Interviewer: What is the target?

Designer: It is a PPPDE domain-containing protein from Microsporidia, possibly just one domain of it, and the binder is a nanobody.

Interviewer: Here is the target sequence: MHNEVVLRVYDLSNGQAKAISKKLLGVQLDGIWHTSIEVFGSEYFFSTQIMKCVPGMTKYGLPVHVHNLGASNKTIVELEEELSKLKKKFNFKTYNVLLNNCNHFSDDVVFFLLEKNLPKYIMEIHESVLRTPLAASFIGMGNQFNPGAE

And here is the starting nanobody: QVQLVESGGGLVQAGGSLRLSCTASGRTSGIQIMAWFRQAPGKERDRVSAIIWYLGDTWYHDSVKGRFTISRDNAKNTVYLQMNSLKPEDTAVYYCAAGYAGDAKEAEDYDYWGQGTQVTVSS

Where do they meet?

Designer: On a patch of helices and loops. Numbering sequentially along each chain, rather than by an antibody scheme, the target offers positive Lys88, Lys89 and Lys93, negative Asp107 and Asp108, polar Thr94, and hydrophobic Leu99, Phe111, Ala136 and Ile139. All three of the nanobody's binding loops, the CDRs, touch it. Every structure and outcome here is computed, with no assay behind it.

Interviewer: What happens on changing the binder's aspartate 103 to glutamate, in CDR3?

Designer: The mutation is predicted to be harmless, but no help. Asp103 only grazes the target's Lys93, and the longer glutamate makes no lasting contact. The starting sequence remains the working design.

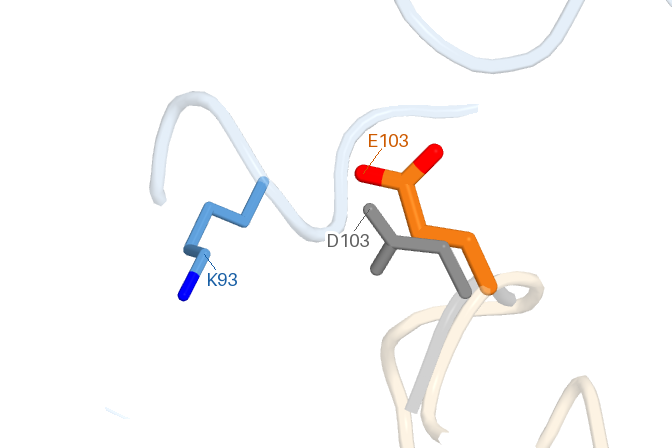
Aspartate 103 to glutamate near the target's Lys93, with the old side chain gray, the new one orange and target residues blue. These views use one predicted model apiece and draw its polar contacts as dashes; a bond that most other predictions lack is treated as absent in the text.

Interviewer: And alanine 101 to aspartate, in the same loop?

Designer: The modelled interface improves, and this becomes the working design. Ala101 rests against the target's Lys93, whereas Asp101 only brushes Lys93 and Thr94. Elsewhere, the binder's Tyr54 gains contact with the target's Ala135. A negative charge may suit this lysine-rich area, but no salt bridge appears, so the contacts don't fully explain the gain.

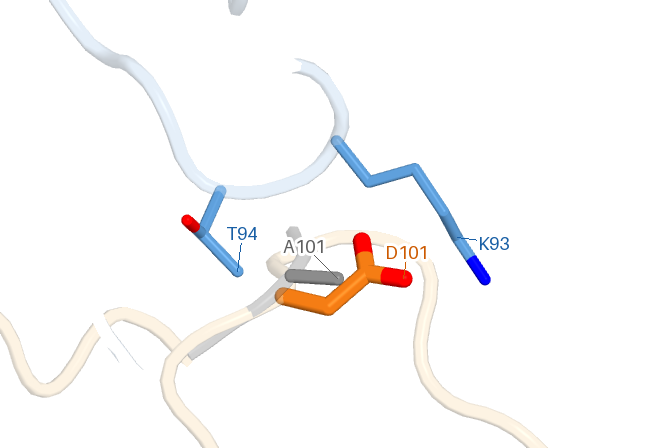
Alanine 101 to aspartate, with the target's Lys93 and Thr94.

Interviewer: What about serine 29 to threonine in CDR1, with tryptophan 53 to proline in CDR2?

Designer: That design is expected to be a stronger binder, and both mutations carry forward. In the previous working design, Ser29 has just a backbone hydrogen bond to the target's Lys89. Thr29 keeps it and bonds through its side chain too, perhaps because branching steadies the hydroxyl. Neither residue at 53 holds the target. The neighboring Tyr54 settles against the target's Leu99, giving up Ala135 and a hydrogen bond to the Leu130 backbone. Neither mutation can be credited alone.

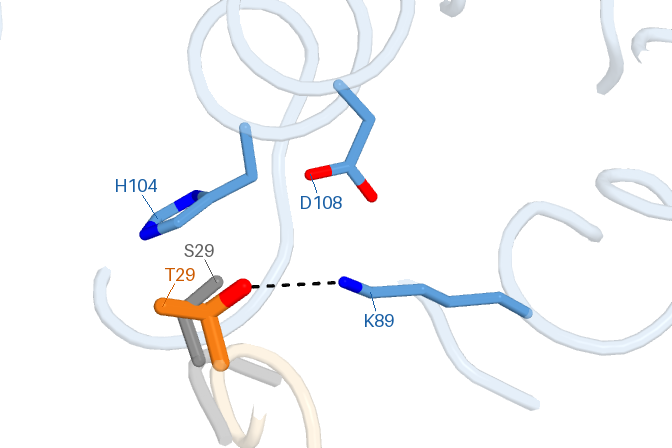
Serine 29 to threonine, with the target's Lys89, His104 and Asp108.

Interviewer: Suppose we then change threonine 29 to glutamine?

Designer: The modelled interface deteriorates, so threonine stays. Gln29 retains the backbone bond to the target's Lys89 but loses the side-chain bond, lying against the target's His104 instead. A short hydroxyl side chain seems to fit this spot better than a long amide.

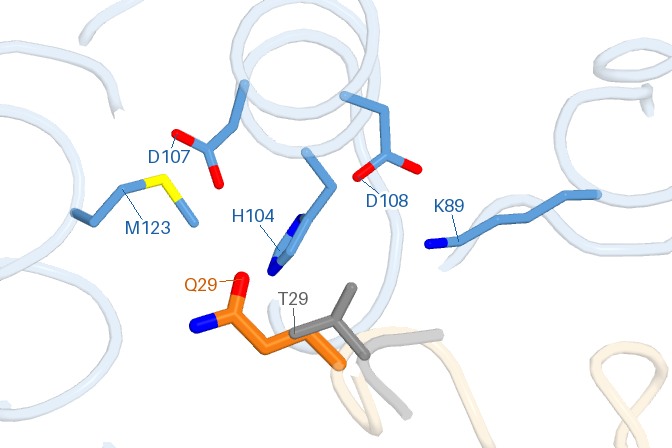
Threonine 29 to glutamine, with target residues including Lys89, His104 and Asp108.

Interviewer: How about leucine 55 to valine in CDR2 and tyrosine 100 to aspartate in CDR3?

Designer: The pair is predicted to be very harmful and is dropped. Leu55 normally nestles against the target's Ala136 and Ile139, while Tyr100 lies against its Lys89 and Thr94. The variant cannot be placed reliably on the target. Valine has less reach and aspartate lacks the broad ring, so lost packing at either position could be responsible.

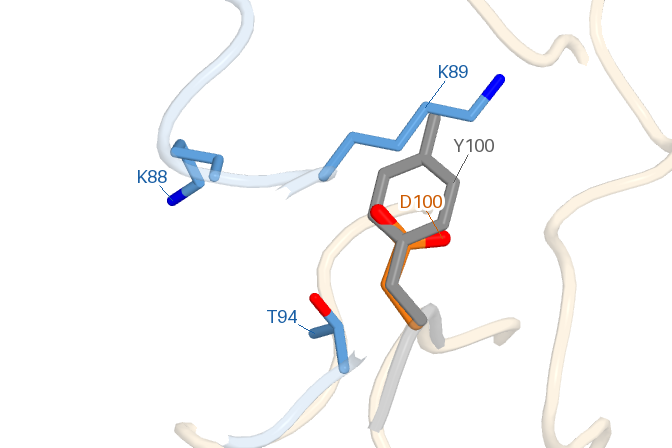
Tyrosine 100 to aspartate, laid onto the earlier design's pose, with the target's Lys88, Lys89 and Thr94.

Interviewer: What of arginine 27 to histidine in CDR1, tyrosine 54 to methionine, and aspartate 101 back to alanine?

Designer: This is expected to be a much weaker binder, and none of it is kept. Arg27 forms salt bridges with the target's Asp107 and Asp108, leans on Phe111 and hydrogen-bonds to Asn117. His27 has only a hydrogen bond to Asp108. Met54 keeps the target's Leu99 but loses Ile139, and Ala101 skims Lys93 and Thr94 as aspartate does. The whole pose shifts. Undoing the earlier gain at 101 may contribute, but the effects are entangled.

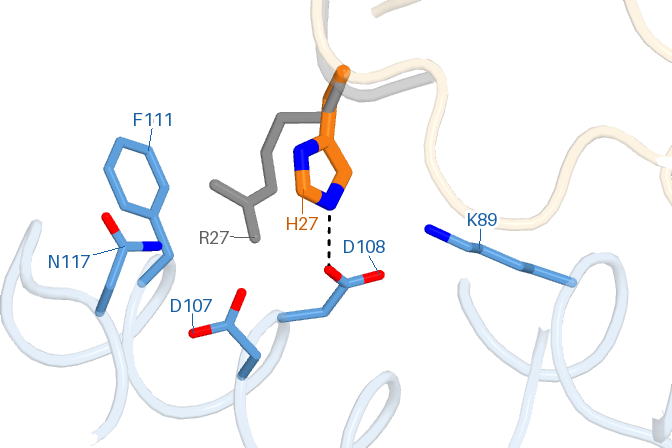
Arginine 27 to histidine, with the target's Lys89, Asp107, Asp108, Phe111 and Asn117.

Interviewer: And arginine 27 to histidine with glycine 102 to glutamine, in CDR3?

Designer: The modelled interface holds about level, so the working design stands. His27 trades arginine's contacts for hydrogen bonds to the target's Lys89 and Asp108. Gly102 has no persistent partner, while Gln102 reaches the backbone of the target's Ile139 with a hydrogen bond. A gain might offset a loss, or both effects might be small.

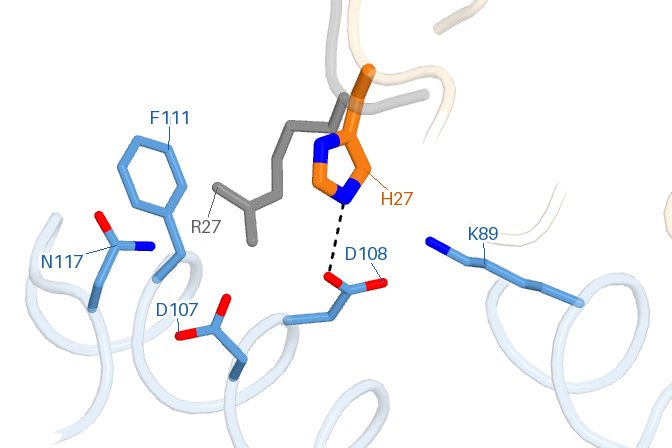
Arginine 27 to histidine, with target residues including Lys89, Asp107 and Asp108.

Interviewer: What about glycine 30 to arginine and glutamine 32 to glycine in CDR1, plus tyrosine 54 to leucine?

Designer: The modelled interface deteriorates sharply, and the design is set aside. Gly30 lightly touches the target's Lys89, Leu99 and Asn100. Gln32 bonds to the target's Thr94 backbone and rests on Leu99, and Tyr54 covers Leu99 and Ile139. No dependable binding position emerges for the variant. Arginine may crowd the interface, glycine cannot supply glutamine's side-chain contacts, and leucine offers less surface than tyrosine. Any of these could matter.

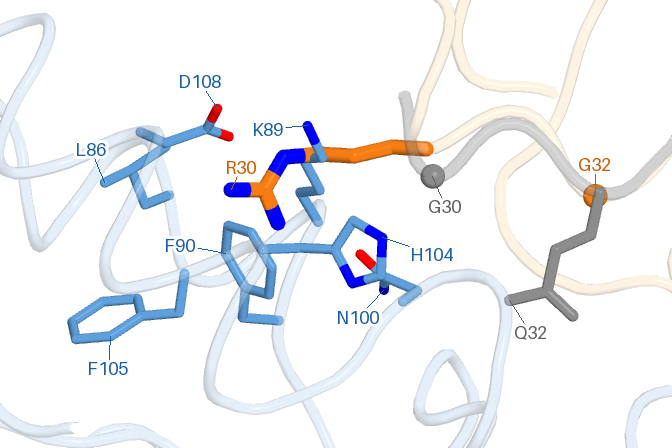
Glycine 30 to arginine and glutamine 32 to glycine, laid onto the earlier design's pose, with target residues including Lys89, Asn100 and His104.

Interviewer: And glycine 30 to lysine, with aspartate 111 to asparagine in CDR3?

Designer: A far weaker binder is expected, so neither is adopted. The binder's Asp111 makes only glancing contact with the target's Lys88, and Gly30 sits by Lys89, Leu99 and Asn100. The variant's placement is too uncertain to read new contacts. Lysine brings bulk and positive charge near a target lysine, which may be unfavorable, though the lost charge at 111 could also count.

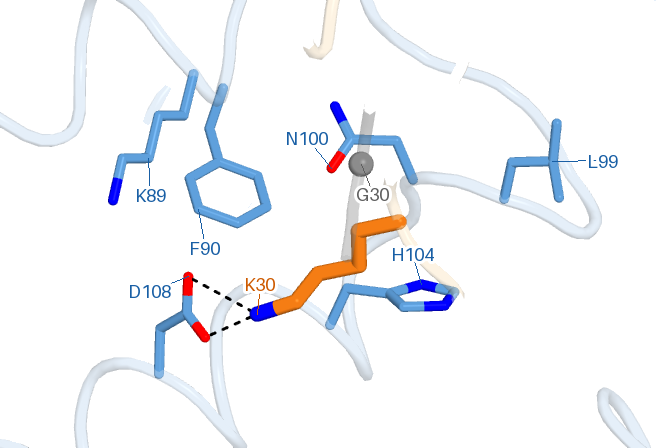
Glycine 30 to lysine, with target residues including Lys89, Leu99 and Asn100.

Interviewer: What about glycine 30 to histidine, with aspartate 111 to serine?

Designer: These too are predicted to be very harmful, and are discarded. The same light contacts give way to a complex that cannot be modelled with confidence. Histidine is usually uncharged, so limited room, or a backbone shape that needs glycine, would explain all the substitutions at 30 better than charge would. Each comes with other mutations, though, so that remains an inference.

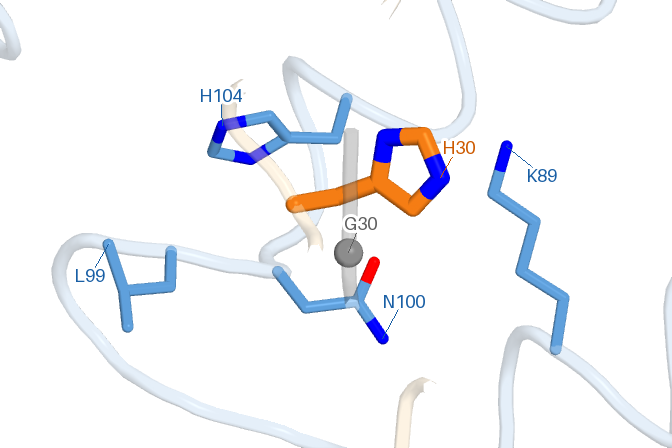
Glycine 30 to histidine, with the target's Lys89, Leu99, Asn100 and His104.

Interviewer: How does tyrosine 100 to serine fare with aspartate 101 to histidine?

Designer: The modelled interface deteriorates badly, leaving the working design unchanged. Serine removes the ring that lies against the target's Lys89 and Thr94, and histidine removes the negative charge near its Lys93. The variant has no trustworthy pose. Both designs replacing Tyr100 fare poorly, which suggests its ring matters without isolating it.

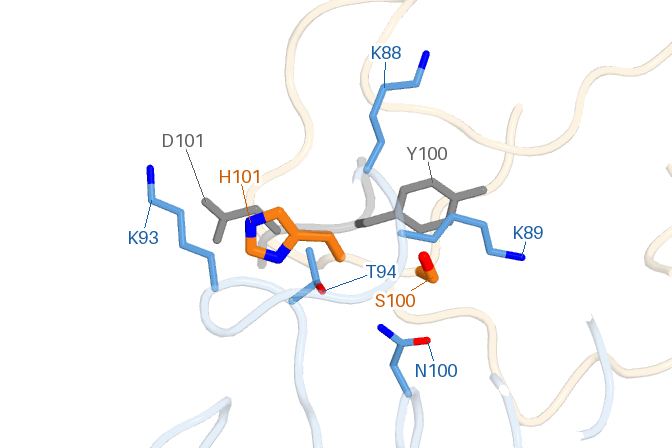
Tyrosine 100 to serine and aspartate 101 to histidine, with target residues including Lys89, Lys93 and Thr94.

Interviewer: What about tyrosine 54 to methionine, glycine 102 to glutamine and aspartate 111 to valine?

Designer: Together they are predicted to be helpful, and make the new working design. Met54 stays against the target's Leu99 but lets go of Ile139, whose backbone now takes a hydrogen bond from Gln102. Val111 sits against the target's Lys88, which aspartate only grazes, plausibly using the hydrocarbon stretch of the lysine side chain. The binder's Gln32 also gains a hydrogen bond to the target's Asn96. The credit is shared, but a negative charge at 111 appears dispensable, adding to the suspicion that replacing Gly30 causes the earlier trouble.

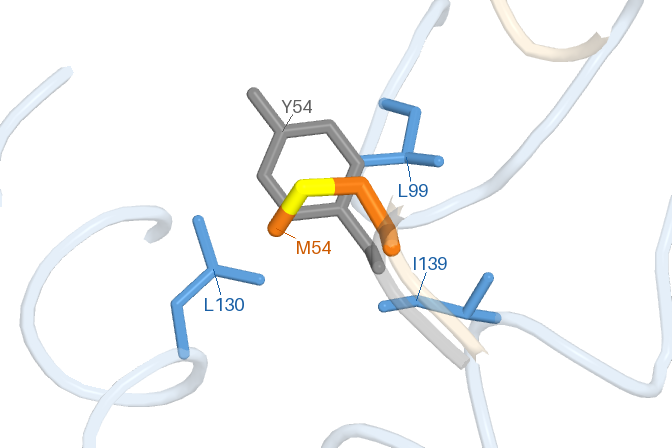
Tyrosine 54 to methionine, with the target's Leu99, Leu130 and Ile139.

Interviewer: And arginine 27 to isoleucine with glutamine 32 to proline?

Designer: That is expected to be a much weaker binder and is not retained. Ile27 loses arginine's salt bridges and only skims the target's Asn117. Pro32 still touches the target's Leu99 but cannot make glutamine's hydrogen bonds to Thr94 and Asn96. The pose moves, and the binder's Thr29 and Gln102 lose their bonds as well. Its Tyr100 now meets the target's Asn100, and its Glu108 and Tyr110 form backbone bonds to Lys88, but these apparently don't compensate.

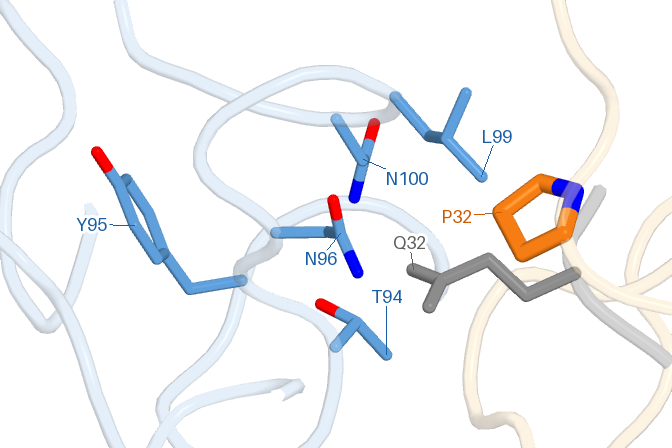
Glutamine 32 to proline, with target residues including Thr94, Asn96 and Leu99.

Interviewer: What about arginine 27 to histidine with isoleucine 52 to leucine, in CDR2?

Designer: The modelled interface is no better or worse overall, so the working design stays. His27 again replaces arginine's network with a hydrogen bond to the target's Asp108. Neither isoleucine nor leucine at 52 engages the target consistently.

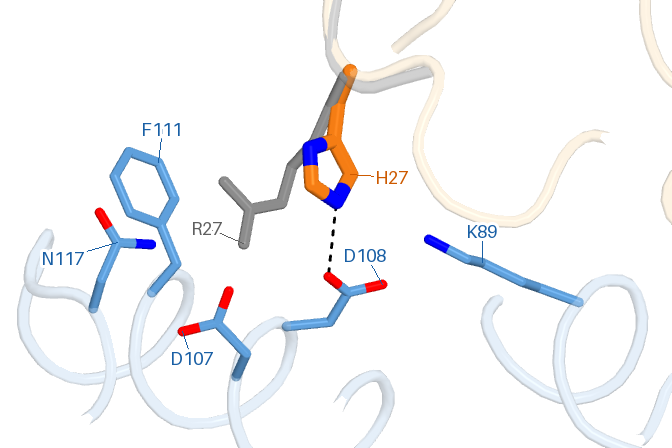
Arginine 27 to histidine, with target residues including Asp107, Asp108 and Phe111.

Interviewer: And arginine 27 to histidine by itself?

Designer: Alone it is predicted to be harmless, though with no gain, so arginine stays. His27 hydrogen-bonds to the target's Asp108 and rests against it, giving up the salt bridges and the contacts with Phe111 and Asn117. Arginine's extensive network thus seems replaceable here, and a polar link to Asp108 may be enough.

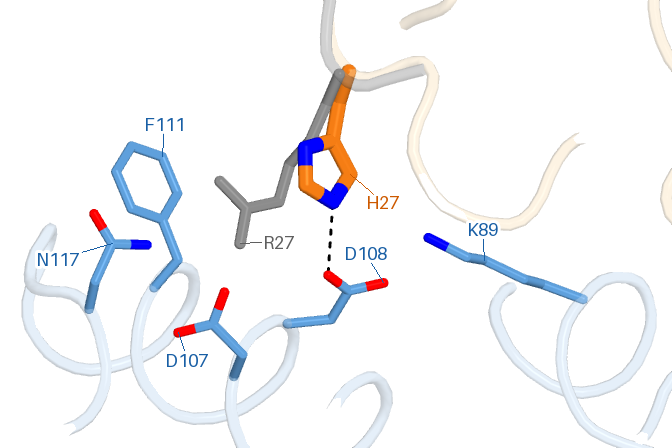
Arginine 27 to histidine alone, with target residues including Asp108, Phe111 and Asn117.

Interviewer: What about threonine 28 to isoleucine in CDR1, methionine 54 back to tyrosine, and lysine 105 to glutamate in CDR3?

Designer: Predicted binding is essentially unchanged, and the working design is kept. Positions 28 and 105 have no stable target contact before or after. Tyr54 keeps the target's Leu99 and regains Ile139, suggesting that either tyrosine or methionine can serve here.

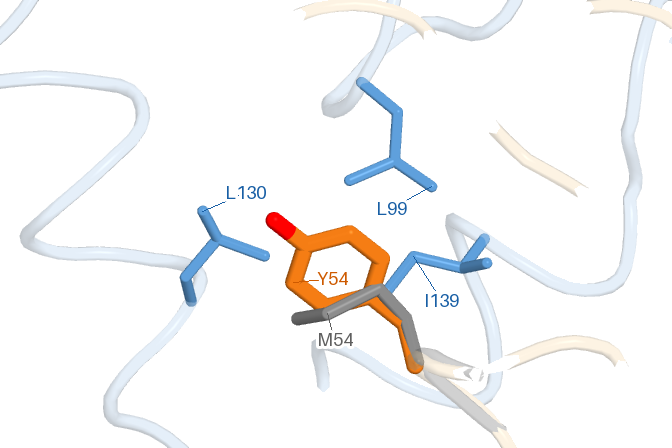
Methionine 54 to tyrosine, with the target's Leu99, Leu130 and Ile139.

Interviewer: Which design comes out best overall?

Designer: The one that gains Thr29, Pro53, Met54, Asp101, Gln102 and Val111. It is expected to be a far stronger binder than the start, and its interface is modelled with confidence. Its sequence is: QVQLVESGGGLVQAGGSLRLSCTASGRTTGIQIMAWFRQAPGKERDRVSAIIPMLGDTWYHDSVKGRFTISRDNAKNTVYLQMNSLKPEDTAVYYCAAGYDQDAKEAEDYVYWGQGTQVTVSS

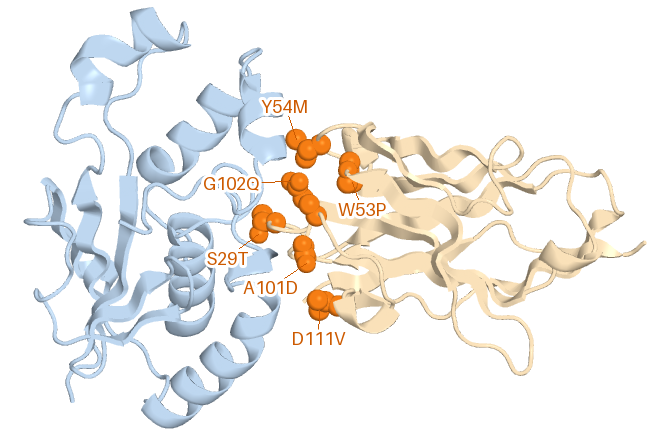
The whole final complex, with the target pale blue, the binder pale orange and side chains that differ from the start as orange spheres.

Interviewer: So what does this target want from a binder?

Designer: In CDR1, the predictions favor arginine or histidine at 27 facing the target's Asp108, a short hydroxyl side chain at 29 for Lys89, glycine at 30, and glutamine at 32 for Thr94 and Asn96. In CDR2, they favor methionine or tyrosine at 54 against the target's Leu99, and leucine at 55 against Ala136 and Ile139. In CDR3, they favor tyrosine at 100 against the target's Lys89 and Thr94, aspartate at 101 near Lys93, glutamine at 102 for the Ile139 backbone, and valine at 111 against Lys88.

They argue against glutamine at 29, bulk at 30, losing the hydrogen bonds at 32, and shrinking 55 or 100. Only the preferences at 29 and 101 and the tolerance for histidine at 27 are backed by single mutations. The rest come from combinations and are less certain.